Edits to a minibinder against a DsrH/TusB family protein

The target was a DsrH/TusB family sulfur metabolism protein from an unclassified Psychrosphaera.

Target sequence: MTTTNSLHILFTSDQWNNVKQLLSSGDKVVFTQDAVYRLPTIKPIDNISFFARELDCSARHIRENEHFEMINDLQWVEFCESANNILSW

Starting binder sequence: GDRVRFQFNKGNNAALARAEIGGRSYLFLATVDRNRVTPDGTVRVEVIARDRNTPNLYYFDATVPLSELSPDADTYVEIDLPPDLERLRRR

Predicted starting complex, target first:
Amino acid sequence: MTTTNSLHILFTSDQWNNVKQLLSSGDKVVFTQDAVYRLPTIKPIDNISFFARELDCSARHIRENEHFEMINDLQWVEFCESANNILSW
Amino acid sequence: GDRVRFQFNKGNNAALARAEIGGRSYLFLATVDRNRVTPDGTVRVEVIARDRNTPNLYYFDATVPLSELSPDADTYVEIDLPPDLERLRRR
């Protein structure tokens, strides 16, 4: 039984298919570094929140779309602090 | 000088630490890219430090031997803090 709010942090673009298999309702996914290249093609998943580190998007010219929210580094640190569980990809 | 100890749990590229430095409470977030190894066999650990009483962030990094950050086990890394964290942040 999974009842935790996990934070999944993606660092590379090739792990998204693996992460999708492990998501539980209420989880957050933060795309960082090269993982932000996945964002233009991301599709919504019910009860899963998608975020991207703003500085990583800006550095890689990734534009906002309706499927994720950009977060600044203060929010980024707060996400990590408040998570019950952090998983890196 | 002051040091902060980070525990990177098995397989994680991010670690949190808390410390009180000079009467101020800080939260530290360390991240590592194990895919970018220097010729000397080290990796860069980037640290964001947040003074918990302000919105200010401080950035610094350290170089750590890759052998101390094995993804196959929990690892512990101590990173020296810069002598004056507030001088690291520029707008």

All structures and binding effects described here were computed, and none was measured.

The first step was Thr31Leu, in the binder's third strand, where threonine lay against target Phe11. Computed binding went down. Leucine contacted target Trp76 instead, and although binder Glu46 gained a salt bridge to target Arg53, the smaller threonine probably fitted better beside Phe11.

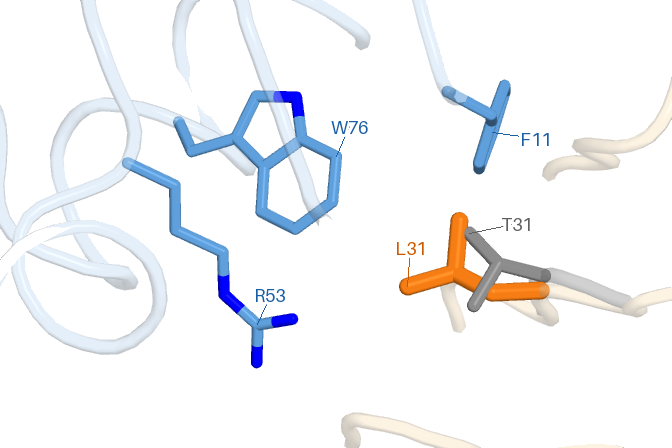
Thr31Leu with target Phe11, Arg53 and Trp76; in the close-ups the old side chain is gray, the new one orange and the target's residues blue. Dashes in these pictures mark polar contacts in a single prediction; some don't hold up in repeat predictions, and the text doesn't count them.

Step 2, Leu29Phe, again made on the starting design, replaced a third-strand leucine resting on the target's helical Trp76, Val77 and Cys80. The calculation disfavored it. The ring reached target Ile9 but left Val77, and binder Asn12 lost a hydrogen bond to target Ser88, suggesting that the extra bulk shifted the interface.

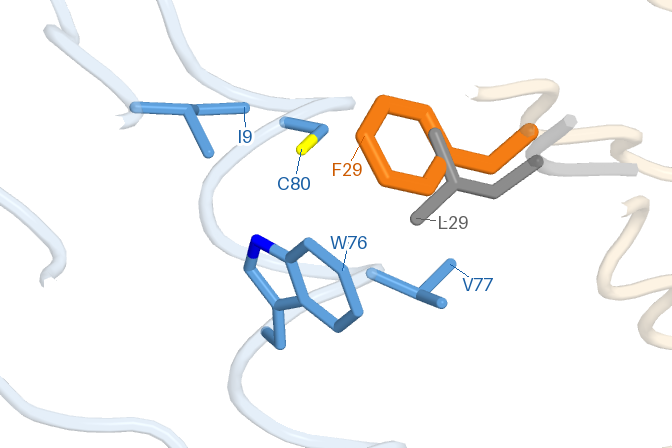
Leu29Phe with target Ile9, Trp76, Val77 and Cys80.

Step 3 combined Leu29Phe with Arg50Met, removing a fourth-strand arginine that touched target Leu74 and formed a salt bridge with target Glu78. The pair was inferior by the score. Phe29 kept the leucine's partners this time, while Met50 touched only target Val77. Losing the salt bridge may have hurt, but Leu29Phe had already been disfavored alone.

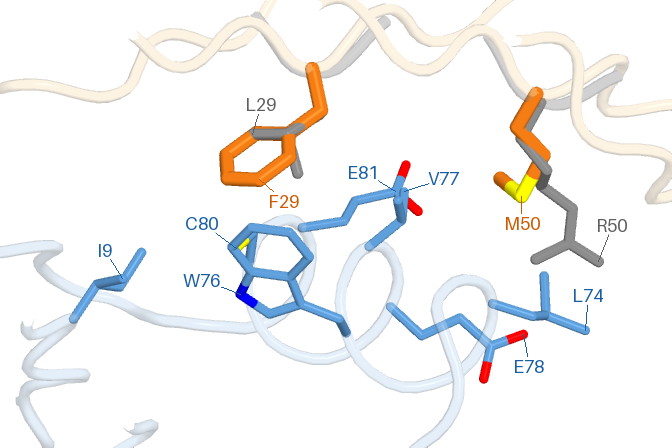
Leu29Phe and Arg50Met with target Leu74, Trp76, Val77, Glu78 and Cys80.

Step 4 was Leu57Met, at a binder loop residue in contact with target Asp73 and Leu74. Computed binding was essentially unchanged, and the starting design remained the running best. Methionine kept both contacts, as might be expected of a flexible nonpolar side chain of similar size.

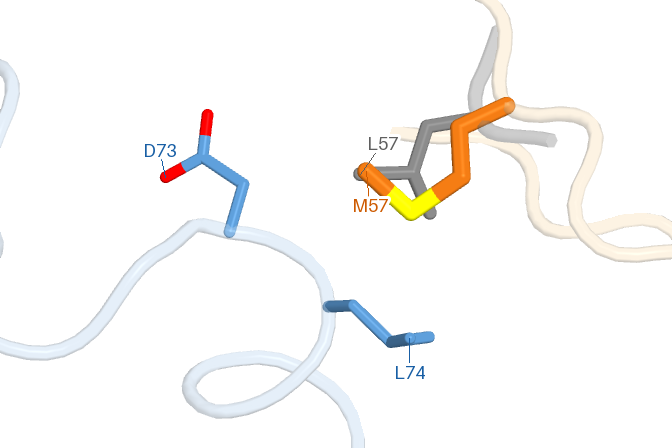
Leu57Met with target Asp73 and Leu74.

In step 5, Ala14Ile changed a second-strand alanine that only grazed target Ile9 and Ser88. The edit was predicted to strengthen binding and entered the running best. Isoleucine nestled against target Ile9, Trp76 and Cys80, apparently filling hydrophobic space that a methyl group had left open.

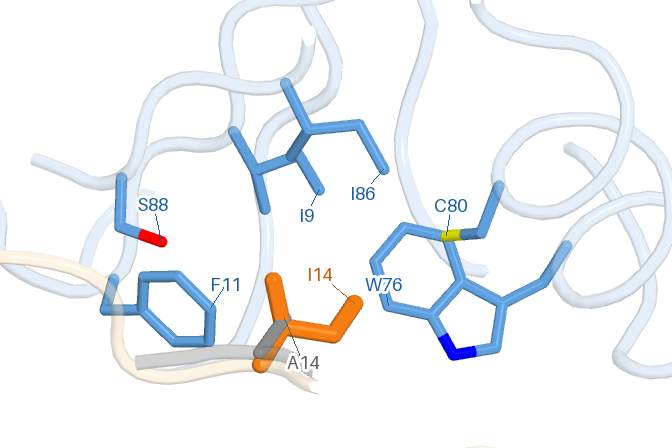
Ala14Ile with target Ile9, Phe11, Trp76 and Cys80.

Step 6 made Ile21Val and Glu78Asp in the binder's second and sixth strands, where neither residue had a lasting target contact. The pair was superior by the score and was carried forward. The new residues also stayed clear of the target, while binder Arg91 came against target Leu55 and near the like-charged Arg53. These contacts did not explain the gain.

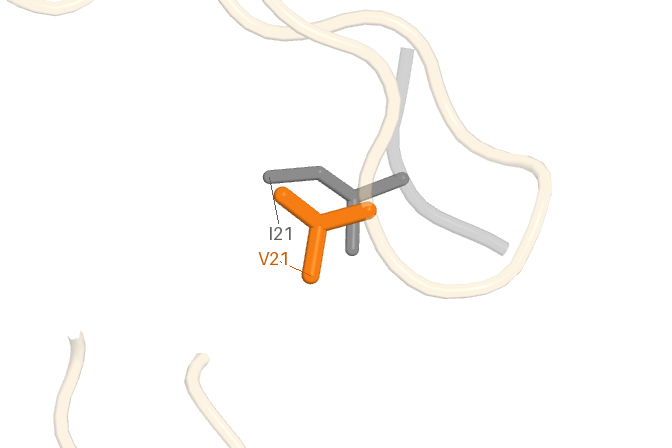
Ile21Val, with no target residue near enough to draw.

Step 7 paired Asn12Gln with Arg18Tyr. The binder's loop residue Asn12 had hydrogen-bonded to target Ile86 and Ser88, and its second-strand Arg18 had formed a salt bridge with target Glu81. The result was level with the running best by the score, and neither edit was kept. Gln12 still bonded to Ser88, and Tyr18 lay against Glu81 and hydrogen-bonded to it, perhaps making up for the lost charge pair.

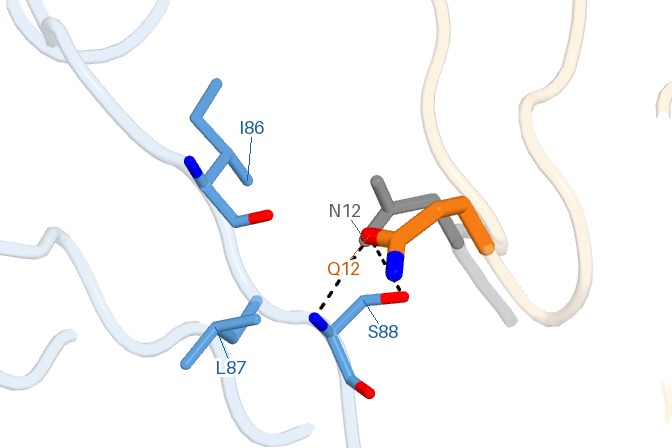
Asn12Gln with target Ile86, Leu87 and Ser88.

Step 8, Arg34Tyr, altered a binder loop residue with no regular partner on the target. Computed binding hardly moved, and the edit was not retained. Tyrosine found no partner either, which probably accounted for the indifference.

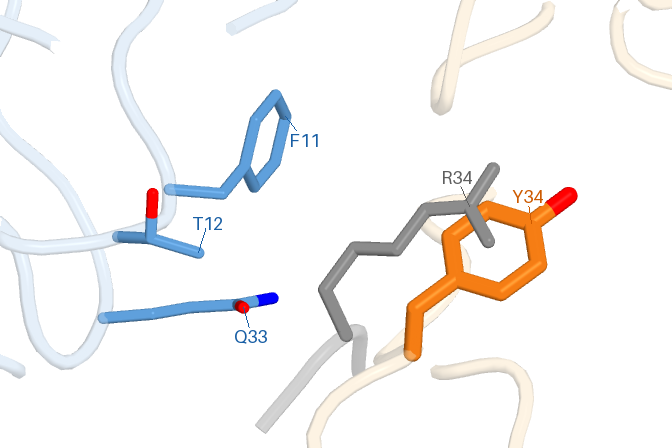
Arg34Tyr with target Phe11, Thr12 and Gln33.

Step 9 made Leu27Ala and Leu29Trp in the third strand, where Leu27 lay on target Glu81 and Leu29 on target Trp76, Val77 and Cys80. Together they were predicted to weaken binding. Ala27 scarcely reached Glu81, Trp29 traded Trp76 for Glu81, and binder Asn12 lost its hydrogen bonds to target Ser88. The large ring may have displaced the binder, though the shortened side chain could also have contributed.

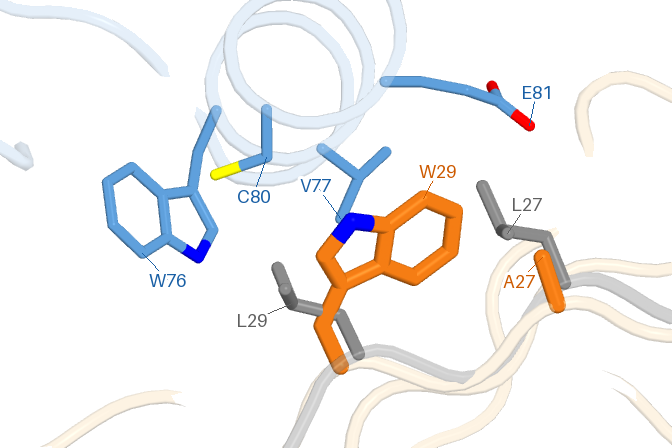
Leu27Ala and Leu29Trp with target Trp76, Val77, Cys80 and Glu81.

Step 10 was Leu57Arg, at the leucine bordering target Asp73 and Leu74. Computed binding fell sharply. Arginine touched only Leu74 and made no salt bridge with Asp73, while binder Tyr59 lost its hydrogen bond to that aspartate. Given the tolerance of methionine, the site appeared to prefer nonpolar packing despite the nearby acid.

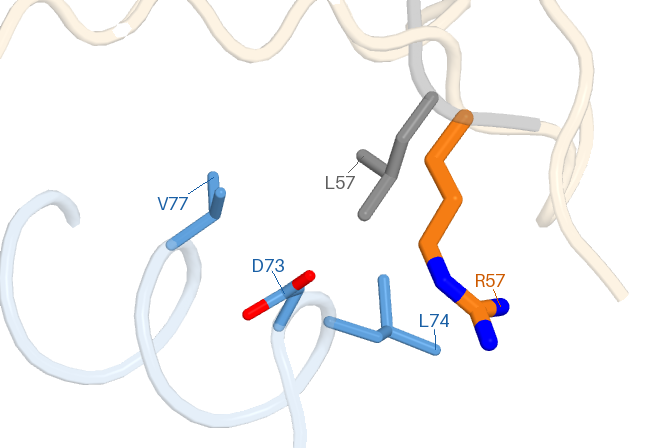
Leu57Arg with target Asp73, Leu74 and Val77.

Step 11, Asn35Leu, replaced a binder loop asparagine that touched target Thr12. It was strongly disfavored by the calculation. Leucine made no lasting contact, and the salt bridge between binder Glu46 and target Arg53, present in the running best, disappeared. Asparagine adopts turn conformations more readily than leucine, so a change in loop shape was a possible cause.

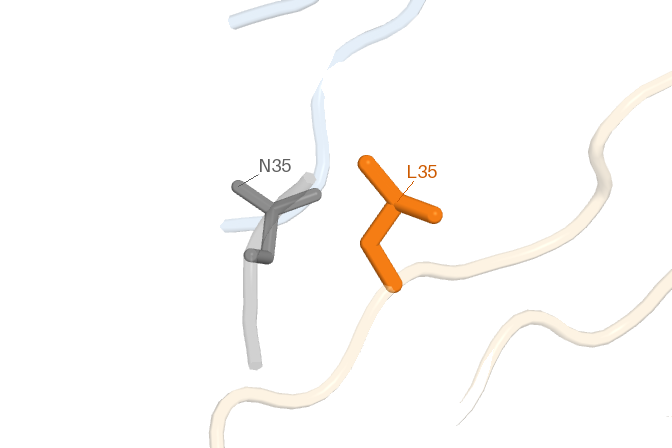
Asn35Leu, with the old binder laid onto the new pose and no target residue near enough to draw.

Step 12 joined Leu57Arg, at the contact with target Asp73 and Leu74, to Arg91Gly, at the terminal residue beside target Arg53 and Leu55. The design was far inferior by the score. Arg57 again missed Asp73, Gly91 left the target, and binder Arg50 lost its salt bridge to target Glu78. Removing a possible repulsion with Arg53 did not rescue Leu57Arg.

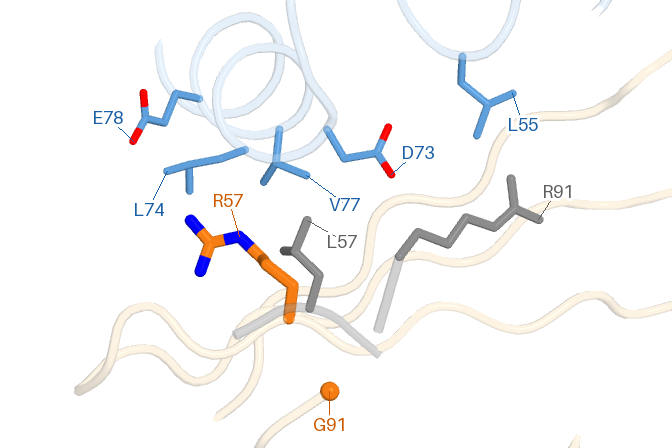
Leu57Arg and Arg91Gly with target Leu55, Asp73, Leu74 and Glu78.

Step 13 combined Leu29Gly, at the leucine covering target Trp76, Val77 and Cys80, with Arg91Lys, near target Arg53 and Leu55. Computed binding dropped steeply. The binder could not be placed reliably, so new contacts were unknown. Deleting a central hydrophobic side chain seemed the likelier cause than a conservative terminal swap, but the two were not separated.

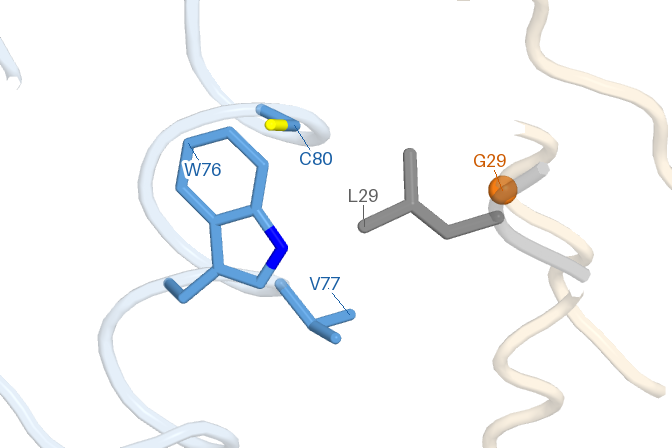
Leu29Gly with target Trp76, Val77 and Cys80.

Step 14 made Leu27Tyr, at the leucine touching target Glu81, along with Arg34Tyr, at a position without target contacts. The pair was predicted to weaken binding greatly. Tyr27 still lay on Glu81, but that glutamate's salt bridge passed from binder Arg18 to Arg50. Since Arg34Tyr alone had been neutral, crowding by the ring at position 27 was the more plausible explanation.

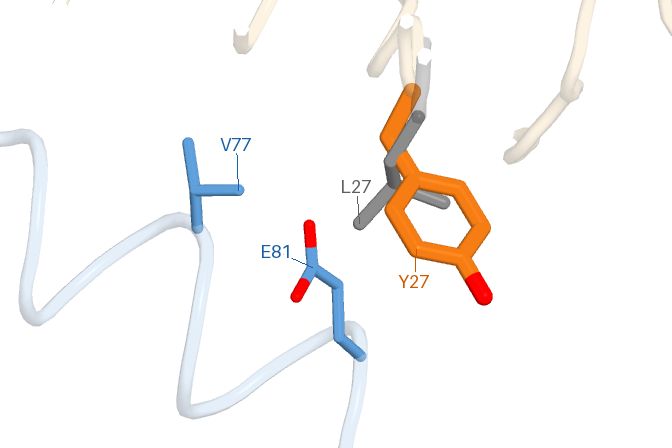
Leu27Tyr with target Val77 and Glu81.

Step 15 comprised Gly11Tyr and Leu16Ile. The binder's loop glycine had just brushed target Ser88, and its second-strand leucine had lightly touched target Cys80 and Glu81. The calculation showed no clear preference, and the running best stood. Tyr11 remained marginal and Ile16 settled on Cys80, a small gain perhaps offset by binder Asn12 losing its bond to the backbone of Ser88.

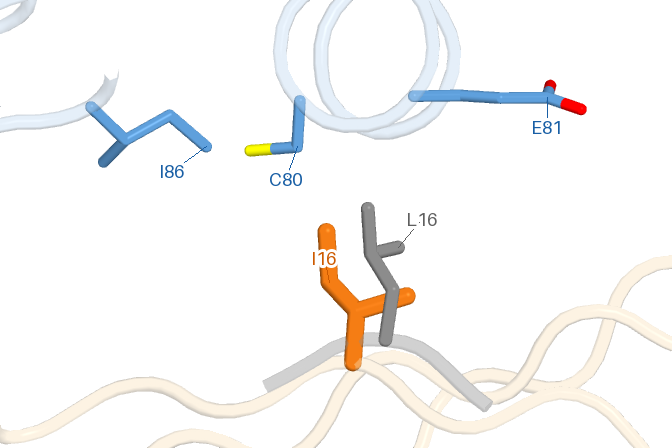
Leu16Ile with target Cys80, Glu81 and Ile86.

Step 16 paired Ile48Tyr, at a fourth-strand residue resting on target Val77, with Leu57Val, beside target Asp73 and Leu74. Computed binding went down by a wide margin. Tyr48 hydrogen-bonded to target Arg53 and spread across Asp73, Trp76 and Val77, yet Val57 no longer reached Asp73 and binder Tyr59 lost its hydrogen bond there. The echo of step 10 suggested that this arrangement mattered more than added contact, although either edit could have disturbed it.

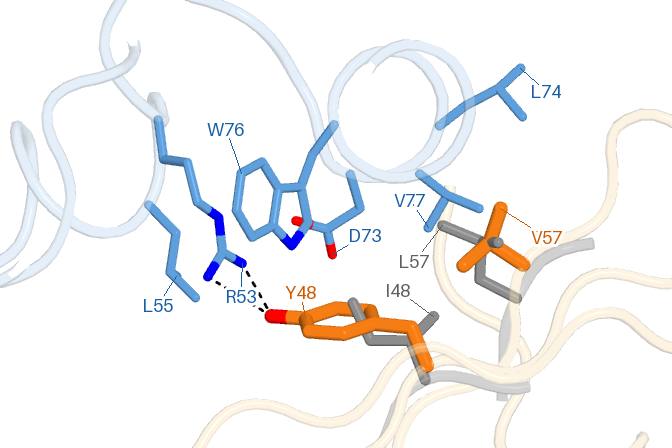
Ile48Tyr and Leu57Val with target Arg53, Asp73, Leu74, Trp76 and Val77.

Step 17 made Gly11Thr and Arg34Gln at binder loop positions, the first just within reach of target Ser88 and the second lacking any stable contact. The design was comparable by the score and was not adopted. Thr11 hydrogen-bonded to Ser88 as binder Asn12 gave up such a bond, and Gln34 met target Phe11 and Thr12 and made a backbone hydrogen bond with Gln33. These added loop contacts brought no net predicted benefit.

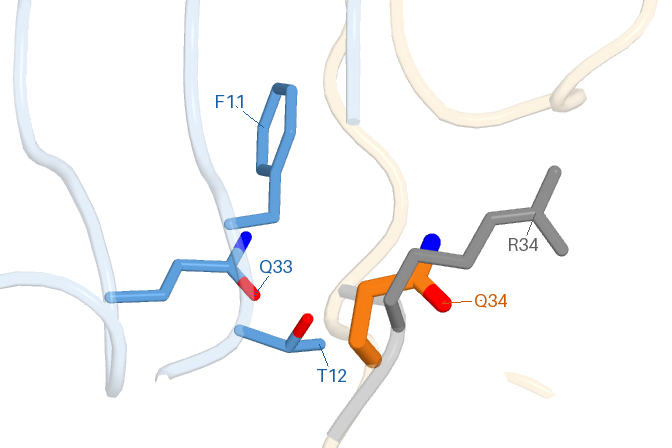
Arg34Gln with target Phe11, Thr12 and Gln33.

Step 18 combined Asn12Ala, which removed the side chain bonded to target Ile86 and Ser88, with Glu68Gln, in a binder loop not engaged with the target. The calculation favored the pair, and it became the running best. Ala12 made only glancing contact with Ser88, and Gln68 made none. The contacts did not explain the improvement, but they suggested that the hydrogen bonds of Asn12 were dispensable and that their earlier losses were more symptom than cause.

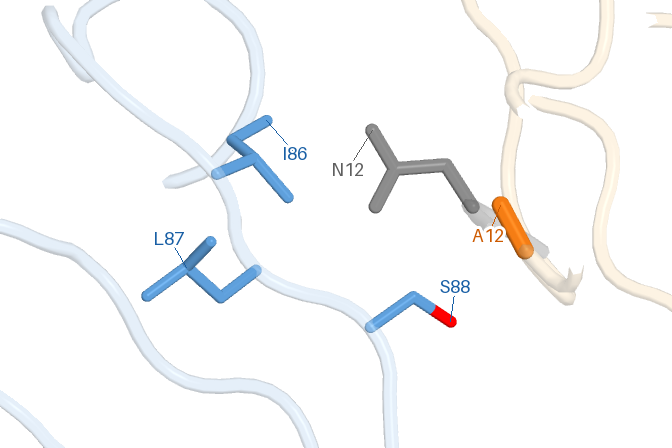
Asn12Ala with target Ile86, Leu87 and Ser88.

The best design overall carried Asn12Ala, Ala14Ile, Ile21Val, Glu68Gln and Glu78Asp. It was far superior to the start by the score, and its interface was predicted with confidence.

Final binder sequence: GDRVRFQFNKGANIALARAEVGGRSYLFLATVDRNRVTPDGTVRVEVIARDRNTPNLYYFDATVPLSQLSPDADTYVDIDLPPDLERLRRR

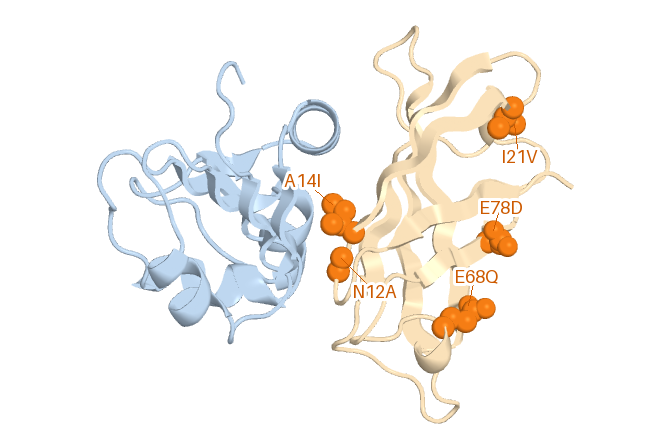
The final complex, with the target pale blue, the binder pale orange and side chains that differ from the start as orange spheres.

The predictions favored medium-sized aliphatic side chains over the target's hydrophobic patch of Phe11, Trp76, Val77 and Cys80. Binder Leu29 covered its helical part, flanked by Leu16 and Ile48, with Thr31 on Phe11. Ile14, which lay on Phe11 and Trp76 in the final model, was the only edit shown to raise computed binding on its own. Beside target Asp73 and Leu74, the calculation preferred leucine or methionine at binder position 57, with Tyr59 hydrogen-bonding to Asp73.

Around this core, the favored design paired binder Arg18 with target Glu81, Arg50 with Glu78, Arg36 with Asp34 and Glu46 with Arg53, although none of these salt bridges was tested alone. Binder Asn13 and Val32 made backbone hydrogen bonds with target Ser88 and Gln33, and asparagine was preferred to leucine at binder position 35. Binder positions 11, 12 and 34 appeared tolerant. The predictions argued against arginine at 57, leucine at 31 and phenylalanine at 29, and, on the evidence of paired edits, against tryptophan or glycine at 29, tyrosine at 27 or 48, alanine at 27 and valine at 57.